The target, a sensory transduction regulator from Sphingobacteriaceae (possibly one domain of it): MAKSATSKAHQKQLELIYNYLEEDGWSMAVQPPDTDNPYHRITADIDAEDDDSEVLWKIELSLMPITAANLTDVSIIQCFIPLANKFTTLLKPELFEMLVKINTNLPIVGFGFMDEFNLLYYKHNLMLPNNFTDTDGLILSESLAMIAYLISTFTTPIVQVATGLKTMRDSIAQMQHNNSFS

The starting binder, a nanobody: QVQLQESGGGLVQAGDSLRLSCAASGRTSSINIMGWFRQAPGKEREFVAGIKRFSENAHYADFVKGRFTISRDNVKNTVYLQMNSLKPEDTAVYYCAAGKRFRFGTPAESVNYWGQGTQVTVSS

Folding the sequences together gives this model.
Amino acid sequence: MAKSATSKAHQKQLELIYNYLEEDGWSMAVQPPDTDNPYHRITADIDAEDDDSEVLWKIELSLMPITAANLTDVSIIQCFIPLANKFTTLLKPELFEMLVKINTNLPIVGFGFMDEFNLLYYKHNLMLPNNFTDTDGLILSESLAMIAYLISTFTTPIVQVATGLKTMRDSIAQMQHNNSFS
Amino acid sequence: QVQLQESGGGLVQAGDSLRLSCAASGRTSSINIMGWFRQAPGKEREFVAGIKRFSENAHYADFVKGRFTISRDNVKNTVYLQMNSLKPEDTAVYYCAAGKRFRFGTPAESVNYWGQGTQVTVSS
């Protein structure tokens, strides 16, 4: 059984977040520490319908292990979603330019790429008070809803550009025509 | 828990207009689409219109043909269905619908919450 690197205070904060989000209608699960990730995490499921097929993603929430000496009465919550990692063809210059263009126009940012894992992801960090209230829960739940919208909207266009199925110009023009990009 | 309250139904003449409203209350943060379905007597409930929460993108059934417009007021958590050029075949109970996914299926696979319905009757 892997020893948790997550403090007891952070574990309690995650429990409060879990309960709030579950009551708010998110499908929640606990992810205990393991050999690859020593931190306690929770996940919220997203049912995304990008085409006629059902796509399920998991938003992973964790508290960043920044000491209290560096922050006053707040914690940083990381929302992380792995999106795609099995690329038979990968056009990195096109992908990276596309990520910059997409991220520039997002209300909360953003998409990224981890070269070591060949992984397209979305990550967003929030600061919330250590004394978690319903207002903090509302902010987090609304943030998750926005993240779900952004990944459902932009993941396929990004992957199509990354794999050469569409040019960046054509992908952006299509999104502008659909009123999902300015 | 999400609760949907429709209003605005009634009896009108063919060619008239009518505006339906649906107010959502409760914990709505996981709701990504709202919209309208209708059910005529003896028929299955059918999709009319839907609008995504974070987008002005609206989706309409083919039979609408530009006669209906869906809109959303995010401050009031309310969606509207403006129905113009009403026909007798539009007579139905109209149901507000809310979903956690980003589109409704047909017939109604993705609807998580329903309103109680409001009657629209269009006389010839």

The site had a helical face running from target Leu138 to Ser152, with Glu142 beside a largely nonpolar patch of Ala145, Met146, Ala148 and Tyr149. Acidic stretches flanked it, one around Glu23 and Asp24, the other from Asp47 to Asp51. At the start, the binder's CDR1 spanned the Asp24 region and Glu142, CDR2 lay on the helical face, and CDR3 reached from the nonpolar patch to the Asp47 stretch. Numbering is sequential along each chain and follows no antibody scheme. All structures and outcomes here are model predictions, untested by experiment.

The first mutant, Ser29→Gln with Phe102→His, scored below the starting design. Ser29 had hydrogen-bonded to target Glu142, and Phe102 had rested against target Ala48, Ala148, Tyr149 and Ser152. A more polar ring may have suited that surface poorly, but the mutant could not be placed reliably, so its contacts were unknown.

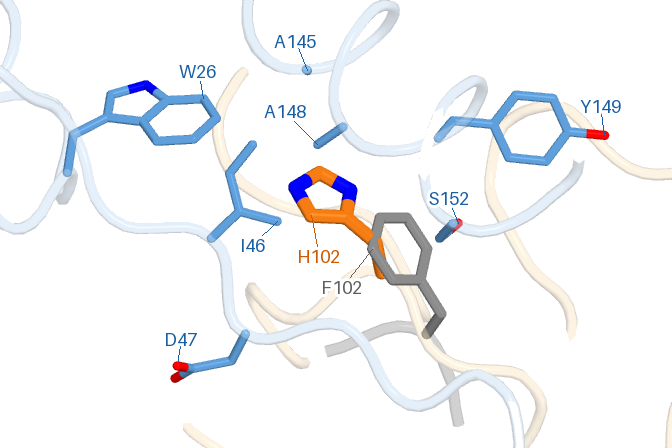
Phe102→His laid onto the earlier pose near target Ala148, Tyr149 and Ser152, with the old side chain gray, the new one orange and target residues blue. In every panel, a dashed line is a polar contact in that particular model; the text goes by what most predictions agree on, which may be fewer bonds.

With Asn57→Glu in CDR2 and Gly105→Ser in CDR3, the modelled interaction got much stronger. Asn57 had hydrogen-bonded to the backbone of target Asn178, whereas neither new residue touched the target consistently, so the contacts did not explain the gain. This mutant became the current lead.

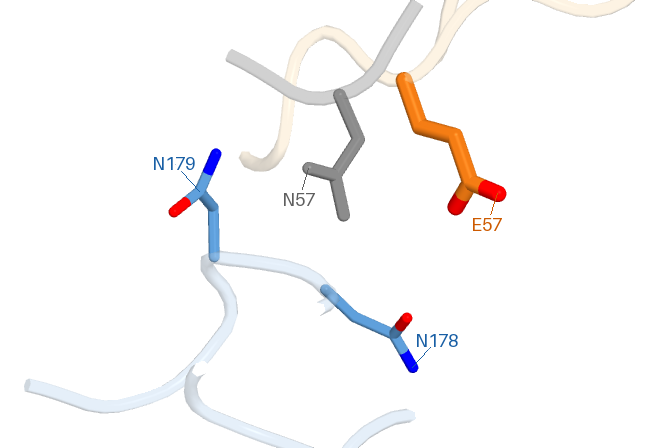
Asn57→Glu beside target Asn178 and Asn179.

Arg27→Thr and Ser30→Gln, both in CDR1, were predicted to weaken binding. Arginine had formed salt bridges with target Glu23 and Asp24 and a hydrogen bond to the Tyr20 backbone; the short, neutral threonine merely leaned on Asp24. At binder position 30, the hydrogen bond moved from the backbone of target Asp24 to that of Gly25. Lost charge pairing was a plausible cost.

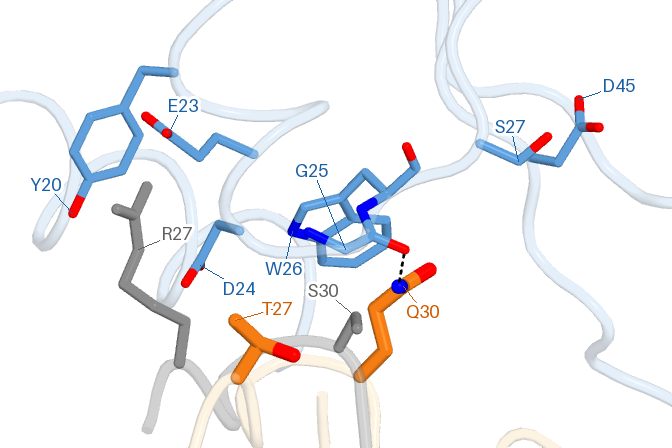
Arg27→Thr and Ser30→Gln with target Tyr20, Glu23, Asp24 and Gly25.

The mutant carrying Asn32→Leu in CDR1 and Ala58→Thr in CDR2 scored above the current lead. Asn32 had made no lasting contact, but leucine settled against target Ala145, while position 58 stayed off the target. Covering more nonpolar surface probably helped, although binder Phe102 lost its contact with target Ala48. Both substitutions were carried forward.

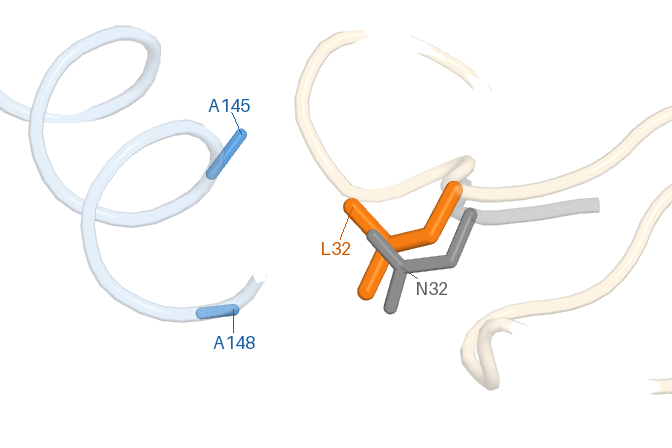
Asn32→Leu beside target Ala145 and Ala148.

Arg101→Leu with Arg103→Asn made the nanobody less likely to bind, by the model. In the current lead, these CDR3 arginines formed salt bridges with target Asp47 and Asp51, respectively. Leu101 lay against target Asp47 and Glu49 without offsetting their charge, and Asn103 lost steady contact, suggesting that this acidic stretch preferred positive partners.

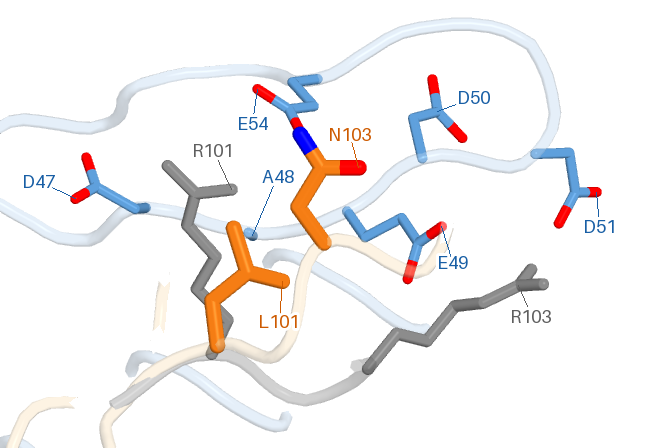
Arg101→Leu and Arg103→Asn along target Asp47, Glu49, Asp50 and Asp51.

Next came Ser55→Trp in CDR2 and Phe104→Tyr in CDR3, which were predicted to impair binding. Serine had touched target Tyr149, and tryptophan extended that contact to Pro107 and Met146. The backbone of binder Tyr104 also gained a hydrogen bond to target Glu49. These additions left the decline unexplained: a more extensive interface need not be a better one.

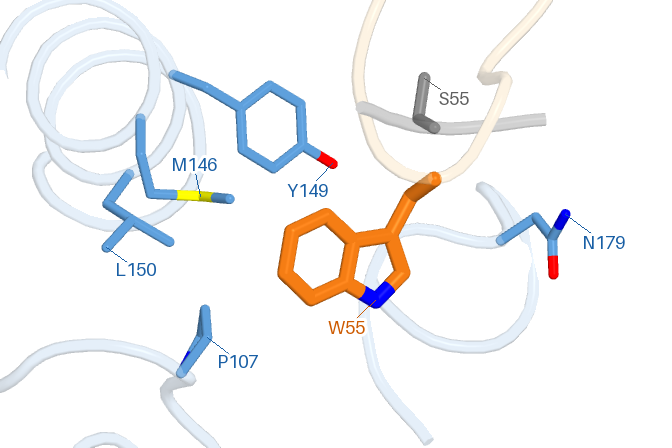
Ser55→Trp among target Pro107, Met146 and Tyr149.

Ser29→Asn with Arg53→Met scored far below the current lead. Both original residues had engaged target Glu142, the serine through a hydrogen bond and the CDR2 arginine through a salt bridge that methionine cannot form. Disturbing both partners of that carboxylate may have been costly, though the model found no dependable pose to confirm it.

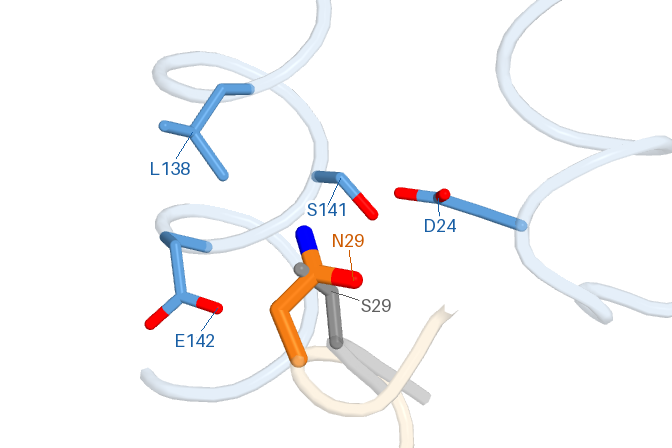
Ser29→Asn laid onto the earlier pose, near target Ser141 and Glu142.

The pairing of Phe54→Trp and Arg103→Thr weakened the modelled interaction. Phe54 in CDR2 had covered target Ala145, Met146 and Tyr149, and the larger indole kept only the latter two. Thr103 gave up arginine's contact with target Asp50 and its salt bridge to Asp51. Either a poorer ring fit or the missing charge could have been responsible.

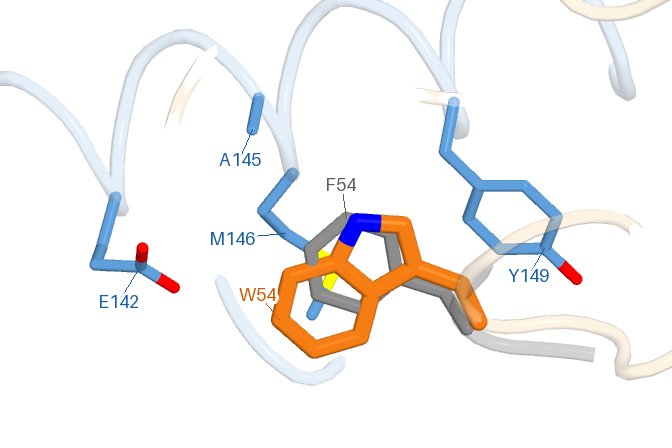
Phe54→Trp near target Ala145, Met146 and Tyr149.

Ser29→Arg and Lys100→Ala were predicted to weaken binding greatly. Arg29 replaced serine's hydrogen bond with salt bridges to target Asp24 and Glu142, while Ala100 in CDR3 lost lysine's hydrogen bond to the target Gly25 backbone. The nanobody shifted, and its Arg27 came away from target Tyr20. The new ion pairs apparently could not make up for the arrangement that was lost.

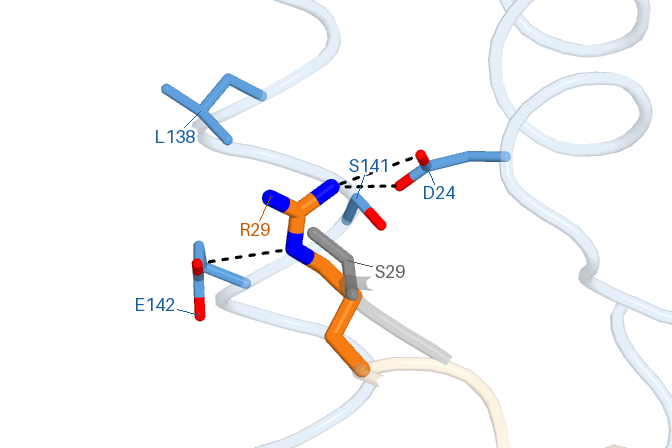
Ser29→Arg with target Asp24, Ser141 and Glu142.

A mutant with Ser30→Glu and Phe104→Tyr was much less likely to bind, by the model. Glu30 still lay against target Gly25 and Trp26 but lacked serine's hydrogen bond to the Asp24 backbone, and its charge may have been repelled by that acidic region. Tyr104 only grazed target Asp51 and Asp52, and some packing on target Ala148 and Tyr149 disappeared.

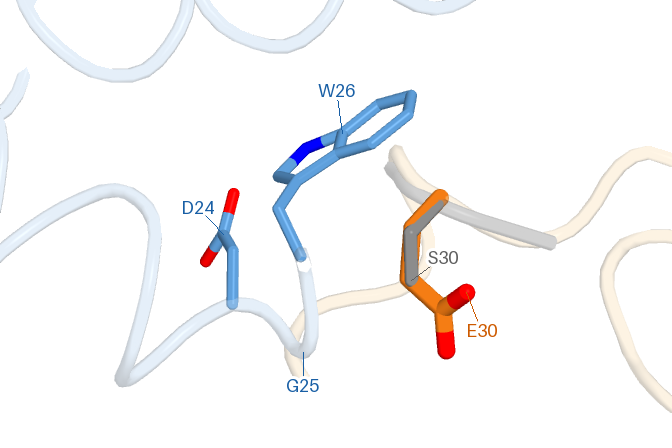
Ser30→Glu beside target Asp24, Gly25 and Trp26.

After Phe54→Asp and Phe102→Leu, the modelled interaction got far weaker. Asp54 retained target Tyr149 but lost Ala145 and Met146. In an altered pose, Leu102 exchanged target Ala148 and Tyr149 for Ile46 and Trp57, adding a backbone hydrogen bond with Ile46. Putting a carboxylate on the nonpolar patch was a likely penalty, since charged groups are costly to take out of water.

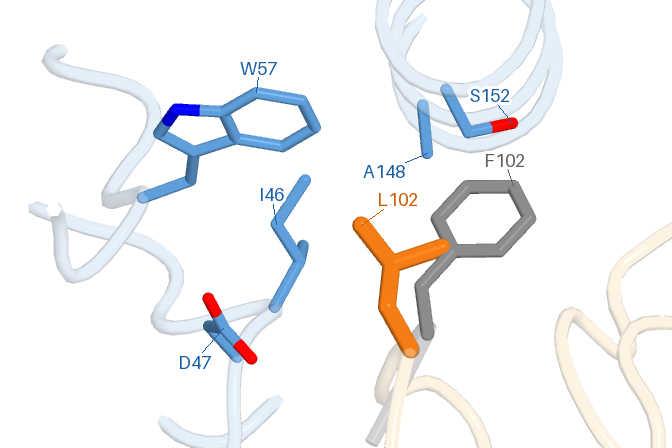
Phe102→Leu near target Ile46, Trp57 and Ser152, with the old binder laid onto the new pose.

Ser29→His together with Arg103→His was predicted to impair binding severely. His29 kept a hydrogen bond to target Glu142 but sat against Asp24 and Leu138 instead of Ser141. His103, shorter than arginine and mostly uncharged, lost the salt bridge to target Asp51. Extra bulk in CDR1 and reduced charge in CDR3 may both have contributed.

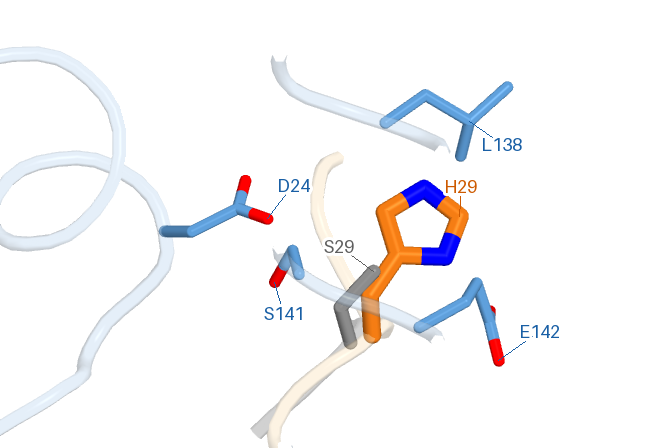
Ser29→His among target Asp24, Leu138, Ser141 and Glu142.

Phe102→Val and Ser110→Lys, both in CDR3, were predicted to strengthen binding. Valine gave up target Tyr149, kept Ala148 and Ser152, and added Ala48 and Trp57, while its backbone hydrogen-bonded to that of target Asp47. The smaller, β-branched residue may have let the loop approach the target's strand. Lys110 only brushed target Asp50 and Asp51, though its charge could have helped from a distance. This mutant became the current lead.

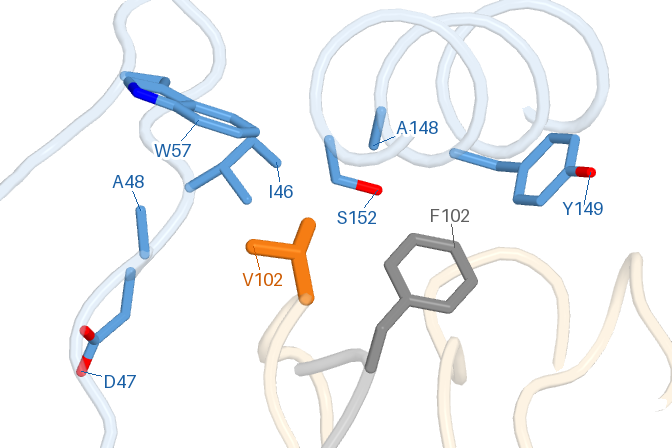
Phe102→Val with target Asp47, Ala48, Trp57, Ala148 and Ser152.

Phe54→Leu with Arg101→Ile scored far below that new lead. Leu54 held on to target Ala145 and Met146 but no longer reached Tyr149, and Ile101 touched target Asp47 without the former salt bridge. Aliphatic side chains seemed unable to stand in for the aromatic contact, the charge, or both.

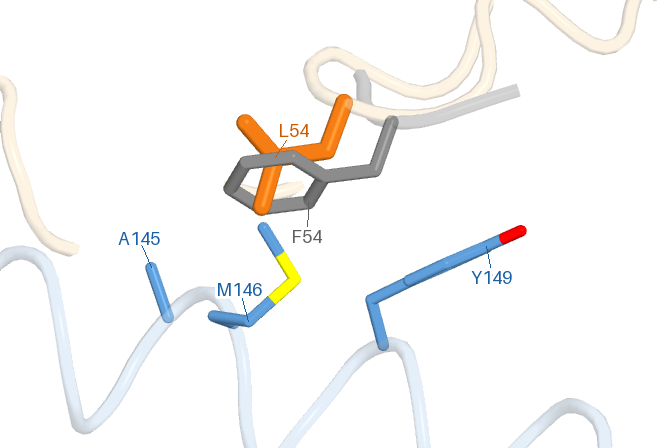
Phe54→Leu near target Ala145, Met146 and Tyr149.

The CDR1 substitutions Ser30→Gly and Leu32→Ile left the nanobody less likely to bind, by the model. Ile32 added target Trp26 and Ala148 to the Ala145 contact. Glycine lost serine's bond to the target Asp24 backbone and bonded through its own backbone to target Glu142. The binder repositioned and its Arg27 lost the salt bridge to target Glu23, which may have outweighed the extra packing.

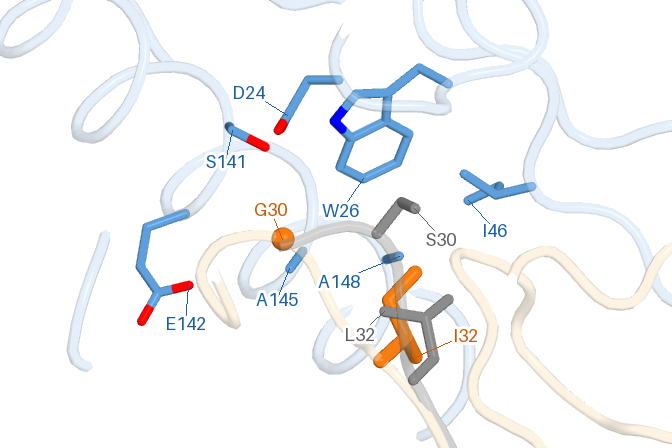
Ser30→Gly and Leu32→Ile with target Asp24, Trp26, Glu142 and Ala145.

With Glu56→Asp in CDR2 and Lys100→Leu, the modelled interaction got weaker. Glu56 had been only marginally in contact with target Asn179, and Asp56 had no consistent partner. Leu100 rested on target Gly25 but lacked lysine's hydrogen bond to its backbone, which seemed the more important loss.

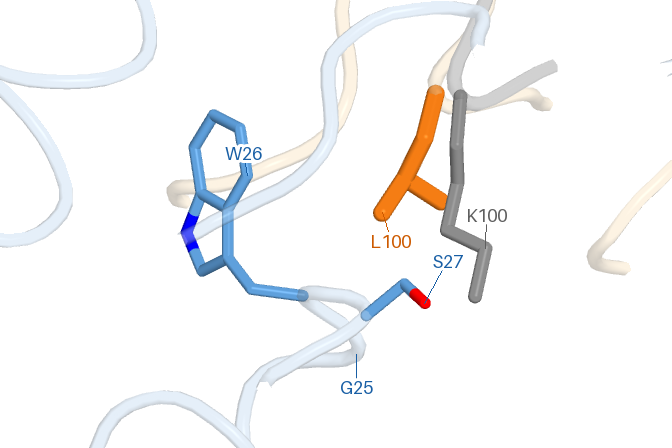
Lys100→Leu beside target Gly25, Trp26 and Ser27.

Ser55→Gly plus Lys100→Phe scored below the current lead. Glycine surrendered most of serine's contact with target Tyr149, and Phe100 traded the hydrogen bond to target Gly25 for simple packing. As with alanine and leucine, a nonpolar side chain appeared to be a poor substitute for lysine's amino group.

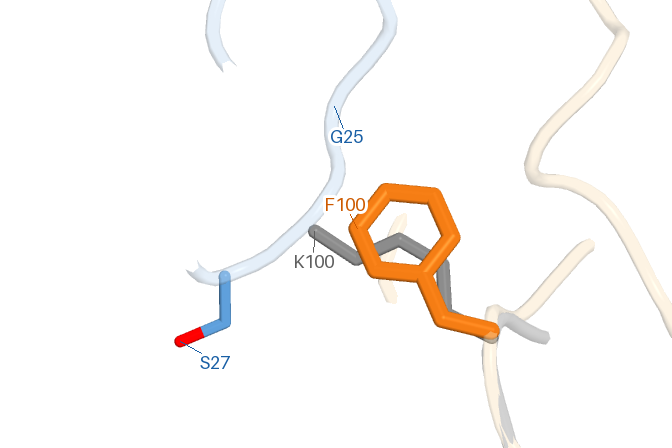
Lys100→Phe beside target Gly25 and Ser27.

Val102→Pro with Phe104→Ile scored about level with the current lead, which was retained. Proline, which has no backbone NH, lost the hydrogen bond with target Asp47 but nestled against Ile46, Ala48 and Ser152. Binder position 104 stayed clear of the target. That backbone bond therefore seemed dispensable, at least in this combination.

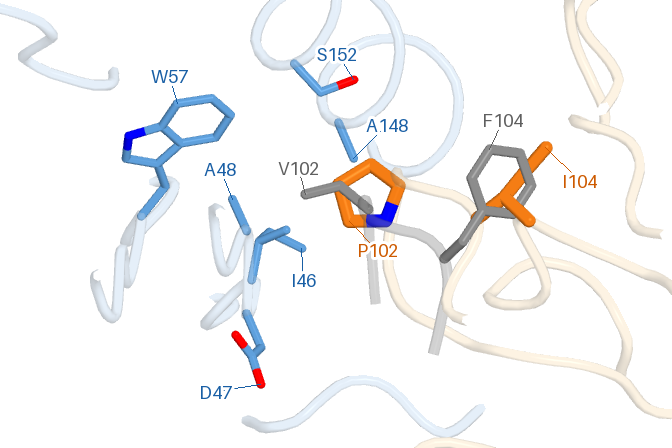
Val102→Pro and Phe104→Ile with target Ile46, Asp47, Ala48 and Ser152.

The best design overall carried Asn32→Leu, Asn57→Glu, Ala58→Thr, Phe102→Val, Gly105→Ser and Ser110→Lys. It scored far above the starting nanobody, and its interface was predicted with confidence.

Its sequence: QVQLQESGGGLVQAGDSLRLSCAASGRTSSILIMGWFRQAPGKEREFVAGIKRFSEETHYADFVKGRFTISRDNVKNTVYLQMNSLKPEDTAVYYCAAGKRVRFSTPAEKVNYWGQGTQVTVSS

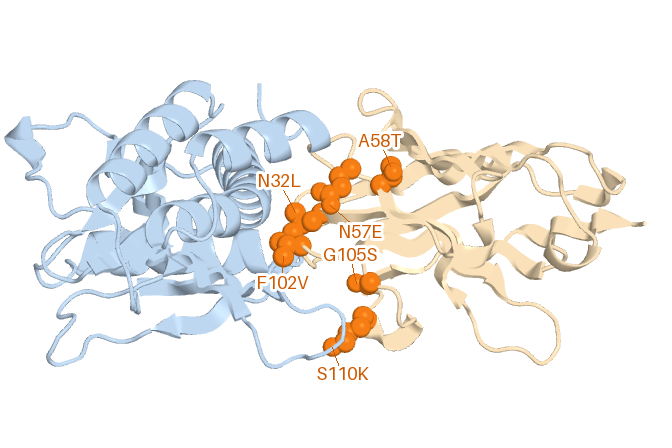
The final complex, with the target pale blue, the binder pale orange and side chains that differ from the start as orange spheres.

Because substitutions always came in pairs, the preferences of single positions remained inferences. On the target's acidic regions, the predictions favored positive binder side chains: Arg27 for Glu23 and Asp24, Arg53 for Glu142, and Arg101 and Arg103 for the stretch beginning at Asp47. They also favored Lys100, bonded to the target Gly25 backbone, and small hydroxyl side chains in CDR1, with Ser29 meeting target Glu142 and Ser30 the target Asp24 backbone.

On the nonpolar patch, the predictions favored hydrophobic residues of a fitting size: Phe54 across target Ala145, Met146 and Tyr149, Leu32 on target Ala145, and a compact valine or proline at position 102, near target Ala48 and Ser152. Serine sufficed at position 55, beside target Tyr149. Binder Glu57 and Ser105 were favored as a pair, for reasons the contacts did not reveal.

The predictions went against mutants that removed those positive charges, enlarged position 29, replaced Ser30 or Phe54, or put an acid beside target Asp24 or on the nonpolar patch. Nor did they favor extra contacts gained at the price of a shifted pose.